Student: The site has a glutamate set between two histidines, in the HEXXH pattern of metallopeptidases. How does a small binder fit around it?

The target, a metallopeptidase family protein from Candidatus Paracaedibacteraceae: MTGKKTKLRVVGGRNTMAEMPDLADLYTLAYKTLSSLPEKFKPFVKNLLVRIENFADDDTIKNLRLNDKYDLLGLYRGVPLPLKATPNSSNLPDIIYLYRCPLIKYASENSEKIEEIVHHVMIHEIGHHFGYSDNDTDWINCFEDGGRNRD

The starting binder, 71 residues long: SELLKRVEKSFPKMSKPFEVRMKVIELAEENGLSDDEMINLYIQAMRLYYKDRGIDLLEMFGNENEYESSQ

Here is the predicted structure of the unmutated complex.
């Protein structure tokens, strides 16, 4: 059934999601980023979950001291690897949230493809899982450079 | 422990924390580490990396387990 949905007819490029991606489309894009990681990185992220919502809830916006729910594109909720007791400890799951409406608005305002934005936000939140600080996550493209090829 | 010391030896050449991950994966492959051994080495290496830079992990990440991407 590969590539039979109109939204999945992207050929070698980052287009056609301009038809207002739904939650399932964003879920597919998020897991495409996870699947694109080099095989050697995958043990580090095997328990990382993705949730897609139209917006963060009001408590999240308030706790993050944001003025506008459209300001939050994604969020990592979890314990970064360097803070975990063991790789197999029975901690609560680590979850990346993506927020659909803010992502779509950002893409429209910046004339950028939603696929690229979702990929960038996912790489950023995966960086938090690895224990990178906010100062280092702006260089998340180094996942792709450091991973060299996405075997 | 010997592998951890080898990662630590590379810290002066590292300008970005992702280089710790790259070195850990390299050593895991060379030494046939299981996935759990590799992840544990990474956990310990990142703790040492930030200590070497004078960064307290609990201060940097705080008690909040929420890290945002916002514009």
């Amino acid at each position: 059934m590969t590539g039979k949905k109109t939204k999945l007819r992207v050929v070698g490029g980052r287009n056609t999601m301009a038809e207002m991606p739904d939650l399932a489309d964003l879920y597919t894009l998020a897991y495409k980023t996870l699947s694109s990681l080099p095989e050697k990185f995958k043990p580090f992220v095997k328990n990382l979950l993705v949730r897609i919502e139209n917006f963060a809830d009001d408590d999240t916006i308030k706790n993050l001291r944001l003025n506008d729910k459209y300001d939050l594109l994604g969020l990592y909720r979890g314990v970064p690897l360097p803070l975990k007791a063991t790789p197999n400890s029975s901690n609560l799951p680590d979850i990346i949230y993506l927020y659909r409406c803010p992502l779509i608005k950002y893409a429209s305002e910046n004339s950028e493809k939603i696929e690229e934005i979702v990929h960038h936000v996912m790489i950023h939140e995966i960086g938090h899982h690895f224990g990178y600080s906010d100062n280092d996550t702006d260089w998340i493209n180094c996942f792709e450079d450091g991973g060299r090829n996405r075997d | 422990s010997e592998l951890l010391k080898r990662v630590e030896k590379s810290f002066p050449k590292m300008s970005k924390p992702f280089e710790v991950r790259m070195k850990v994966i390299e050593l895991a492959e060379e030494n046939g580490l299981s996935d759990d051994e590799m992840i544990n080495l990474y956990i310990q290496a990142m703790r040492l990396y930030y200590k070497d830079r004078g960064i307290d992990l609990l201060e940097m990440f705080g008690n909040e387990n929420e890290y945002e991407s916002s514009q």

Tutor: The binder's tail runs along a target strand, beside that glutamate, E125. Its second and third helices cover target F41, P43, F44, F130 and Y132, and the stretch from L81 to P87. Every structure and outcome here is predicted, not measured. Each step changes one binder residue in the template, the best design so far.

Student: Is the binder predicted to bind better with Y67M?

Tutor: No, far worse. Y67, in the binder's tail strand, lies against target Y76, P80 and H128 and pairs its backbone with Y76. Methionine keeps only the H128 contact. A flexible chain probably braces the strand less well than a broad ring.

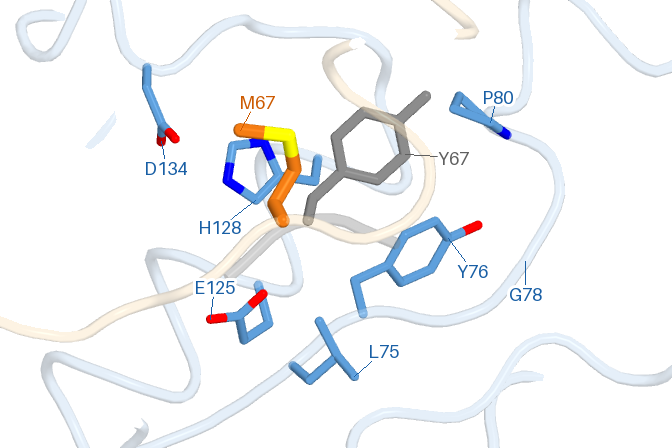
Y67M near target Y76, P80 and H128, with the old side chain gray, the new one orange and target residues blue. Each close-up shows one of several predicted models, with close polar atoms joined by dashes; only those that persist from model to model count as bonds in the text.

Student: Is M38F expected to bind worse than the template?

Tutor: Yes, far worse. M38, on the binder's third helix, rests against target P43 and F44. With phenylalanine, no reliable bound arrangement emerges. The rigid ring may not fit there, though there are no new contacts to confirm that.

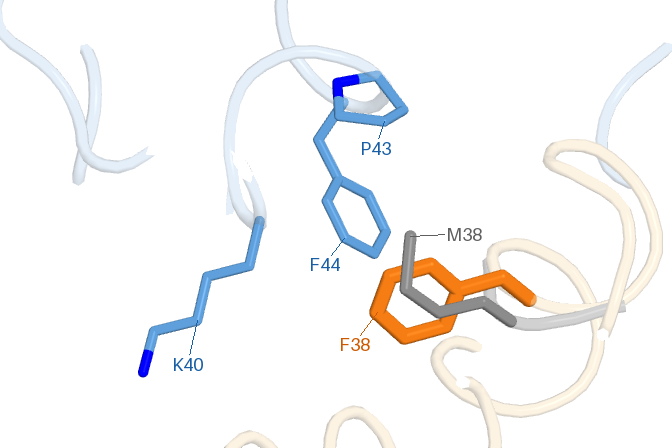
M38F beside target K40, P43 and F44.

Student: Up, down or flat: how does M46E affect predicted binding?

Tutor: Down. M46, further along that helix, nestles against target P82 and Y132. The variant docks differently, with E46 touching target L23 and forming a salt bridge to R100. A charge presumably suits the original nonpolar patch poorly.

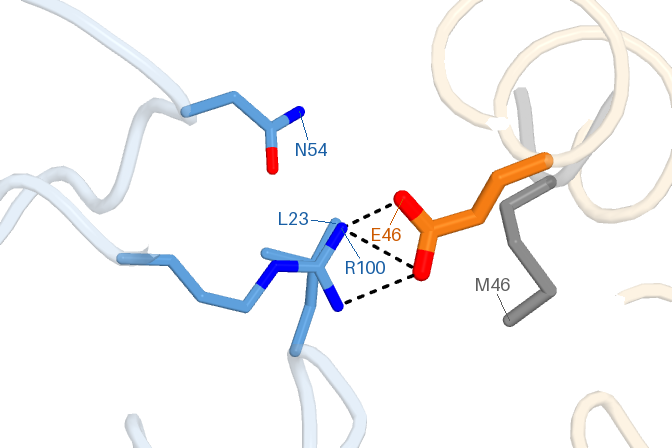
M46E with target L23, N54 and R100, the old binder superimposed on the new pose.

Student: Does M38L tend to improve or spoil modelled binding?

Tutor: It spoils it badly. Leucine still meets target F44 but loses P43, and binder P17 loses target D136. Since phenylalanine also fares poorly, hydrophobicity alone seems insufficient: methionine's slender, unbranched shape may be what fits.

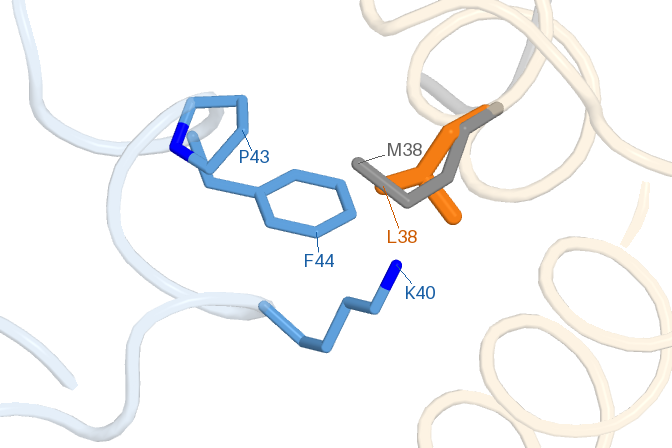
M38L beside target K40, P43 and F44.

Student: How does Y42F compare with the template in predicted affinity?

Tutor: It falls short. On the binder's third helix, either ring contacts target F44, L81 and F130, but only tyrosine can hydrogen bond to the F130 backbone. Losing that bond is the likely cost, although binder S69 also loses some of its hold on target G74, H124 and E125.

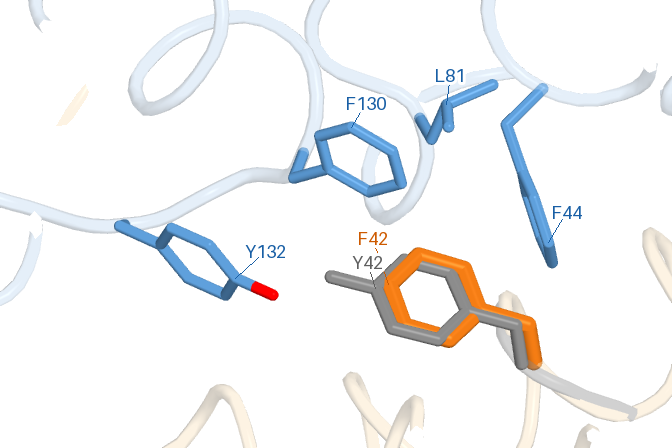
Y42F among target F44, L81, F130 and Y132.

Student: Does I43L give better computed binding?

Tutor: No, much worse. Binder I43, next along the helix, fits against target L81, P82 and P87. Leucine is the same size but branches further from the backbone, and its complex cannot be placed with confidence. That suggests a spot sensitive to shape.

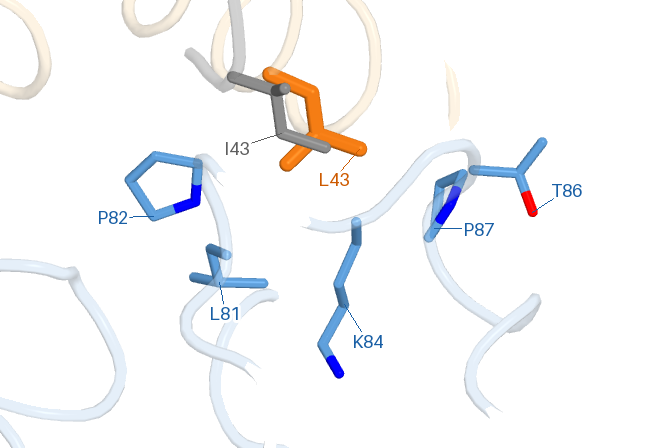
I43L near target L81, P82 and P87.

Student: Is Y67H worse than the template in the predictions?

Tutor: Yes, worse. Histidine keeps the backbone pairing with target Y76 and the contacts with Y76 and H128, but loses P80. The drop is smaller than with methionine, so a ring seems useful in this strand, and tyrosine's longer reach more so.

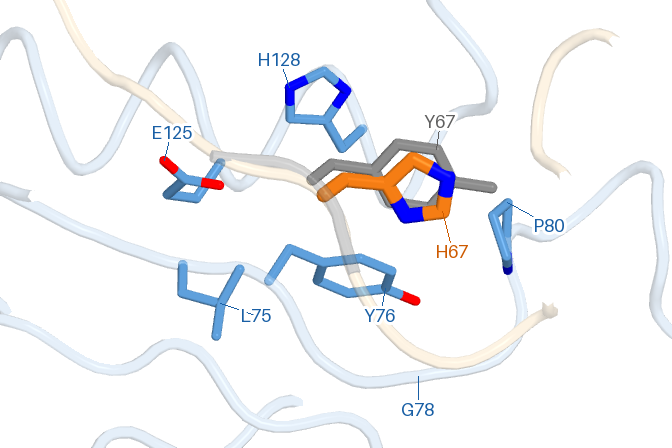
Y67H near target Y76, P80 and H128.

Student: Up, down or flat for predicted binding with Y50I?

Tutor: Down, steeply. Y50, late in the binder's third helix, hydrogen bonds to the backbone of target G131. Isoleucine is shorter and has no hydroxyl, and the variant finds no dependable pose. The bond may be an anchor, but the ring disappears too, so either loss could matter.

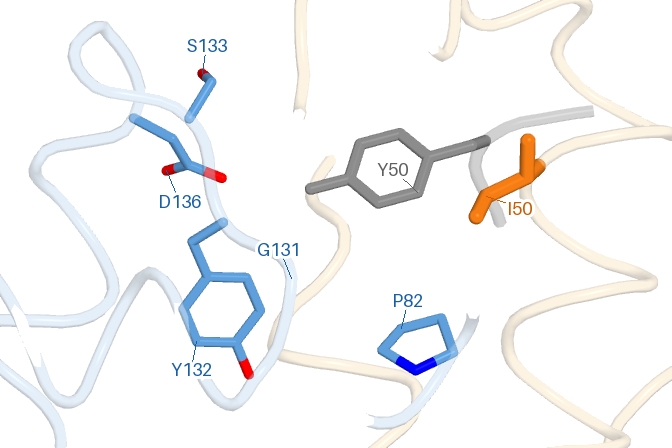
Y50I near target G131, Y132 and S133.

Student: Is N65E expected to improve binding or spoil it?

Tutor: It tends to improve it, so N65E joins the template. N65, in the loop before the binder's strand, makes a backbone hydrogen bond with target G78. Glutamate only grazes R77 and G78. Attraction to the positive R77 is plausible, but such faint contacts do not explain the gain.

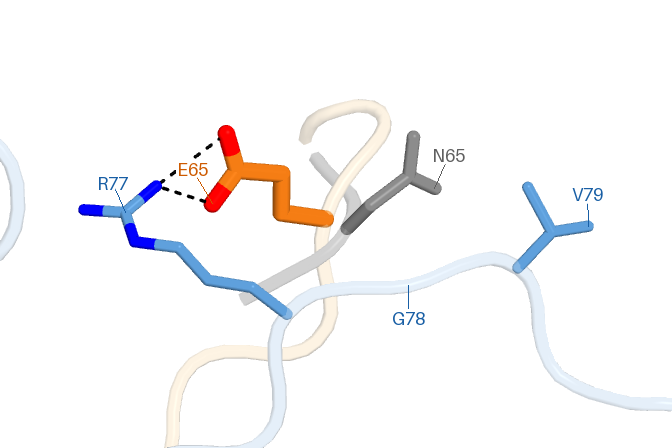
N65E beside target R77, G78 and V79.

Student: How does R21L compare with this new template in computed affinity?

Tutor: It outperforms it, and R21L is carried forward too. R21, on the binder's second helix, lies against target F41 and F130 and hydrogen bonds to Y132. Leucine gives up that bond, keeps both phenylalanines and adds F44. This aromatic cluster probably prefers a nonpolar neighbor to a charge. The tail also shifts, with binder E66 now pairing with the backbone of target Y76.

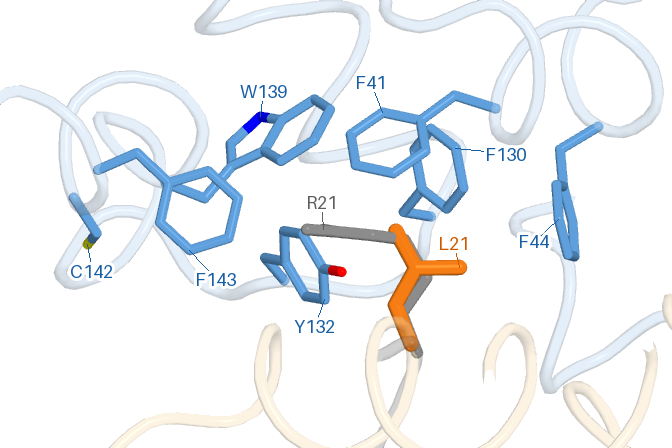
R21L among target F41, F44, F130 and Y132.

Student: Does D35K make the modelled binding better?

Tutor: No, about the same, so D35 stays. At the start of the binder's third helix, aspartate and lysine both touch target P43. Some contacts shift elsewhere, but tolerating a reversed charge suggests that this position depends little on electrostatics.

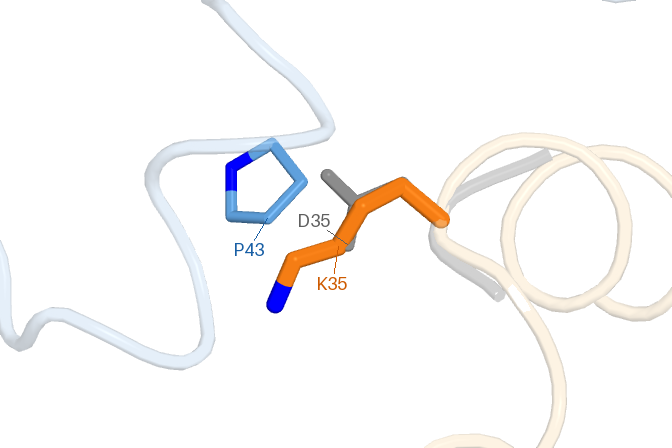
D35K beside target P43.

Student: Is E65Y predicted to be worse than the template?

Tutor: No, they're comparable, and E65 remains. With L21 present, this loop glutamate forms a salt bridge to target R77, whereas tyrosine merely brushes L75, Y76 and R77. The bridge therefore looks dispensable, which argues against charge alone explaining the gain from N65E.

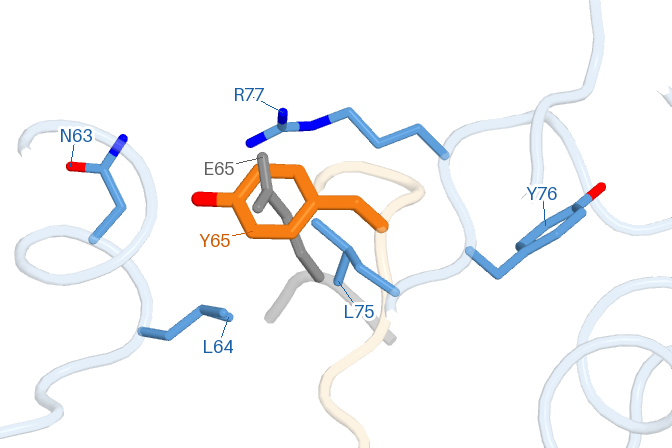
E65Y near target L75, Y76 and R77.

Student: Up, down or flat: what is expected of binding with E29Q?

Tutor: Flat, so the template stands. E29, on the binder's second helix, forms a salt bridge with target K40, while glutamine finds no lasting partner. Such a pair at the rim may add little, because water competes for both charges.

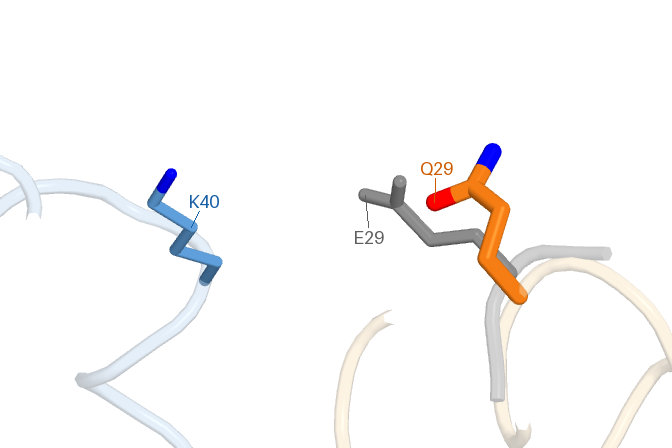
E29Q beside target K40.

Student: Does L57I tend to improve or spoil predicted binding?

Tutor: It seems to do neither, and L57 is kept. On the binder's fourth helix, both side chains contact target P82 and L83. This spot appears less particular about branching than position 43, where swapping the same two amino acids is costly.

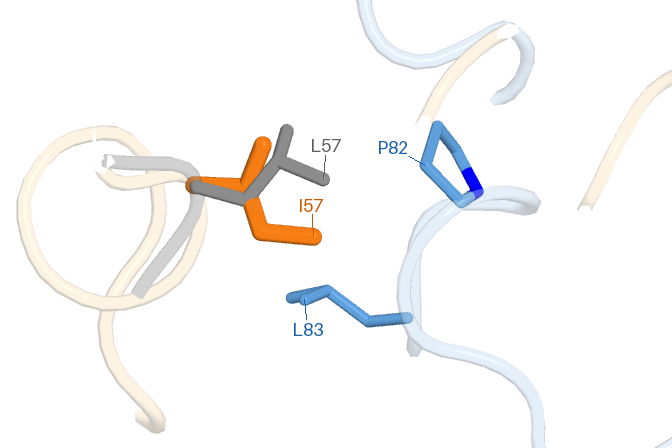
L57I beside target P82 and L83.

Student: How does E68D compare with the template in modelled affinity?

Tutor: It matches it closely and is not adopted. In the template's strand, E68 pairs with the backbone of target L73 and G74, touches V121, and hydrogen bonds to H124 and, through its own backbone, E125. The shorter aspartate only skims the area, while binder Y67 regains its pairing with target Y76. The tail may compensate by settling another way.

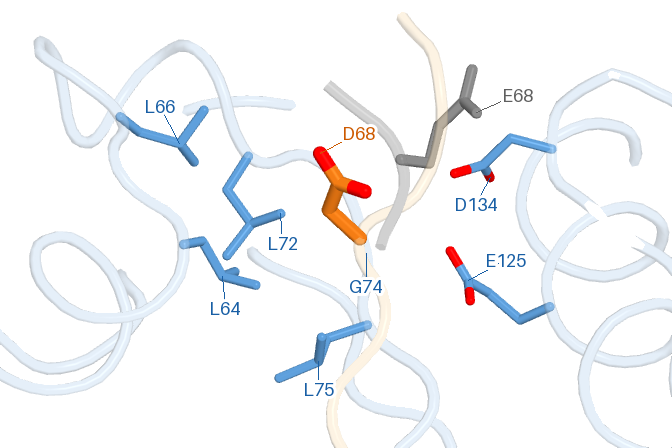
E68D near target G74, L75 and E125.

Student: Is binding predicted to be better with F18I?

Tutor: No, about the same, so F18 stays. On the binder's second helix, it contacts target Y132 and C142. Isoleucine keeps C142 and trades Y132 for W139 and F143. This hydrophobic surface apparently accommodates either shape.

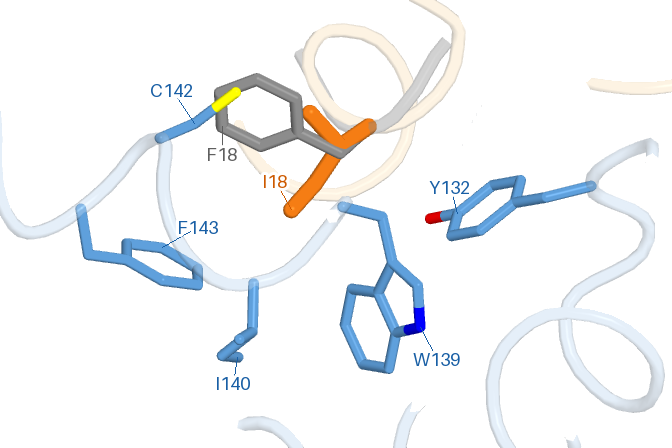
F18I among target Y132, W139, C142 and F143.

Student: Which design comes out best overall?

Tutor: The one carrying N65E and R21L. It is predicted to bind far better than the start, with a confidently modelled interface.

Its sequence is: SELLKRVEKSFPKMSKPFEVLMKVIELAEENGLSDDEMINLYIQAMRLYYKDRGIDLLEMFGNEEEYESSQ

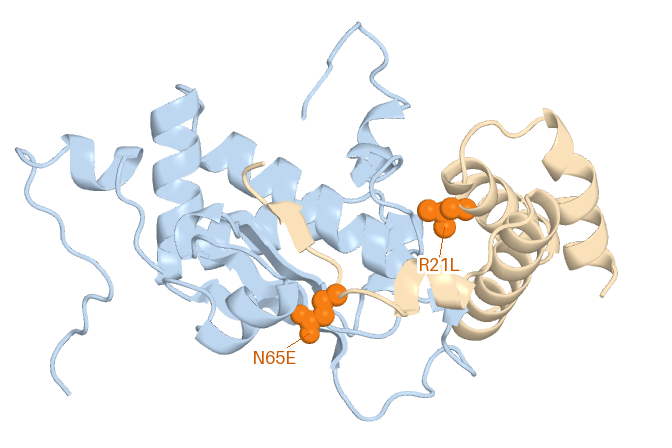
The final complex, with the target pale blue, the binder pale orange and the side chains that differ from the start as orange spheres.

Student: So what does this target want from a binder?

Tutor: The predictions favor a close nonpolar fit, led by the binder's third helix: M38 against target P43 and F44, I43 against L81, P82 and P87, and M46 against P82 and Y132. They favor tyrosines at binder positions 42 and 50, reaching the backbone of target F130 and G131, and leucine over arginine at 21, amid the target's phenylalanines.

In the tail, they favor glutamate or tyrosine over asparagine at 65, and tyrosine at 67, although its alternatives are compared only before the tail shifts. Binder positions 18, 29, 35, 57 and 68 each tolerate the one change tried.

The predictions argue against reshaping 38 or 43 even conservatively, putting a negative charge at 46, or removing the tyrosine hydroxyl at 42 or the tyrosine at 50. On this target, they reward snug packing and hydrogen bonds to its backbone more than salt bridges at the rim.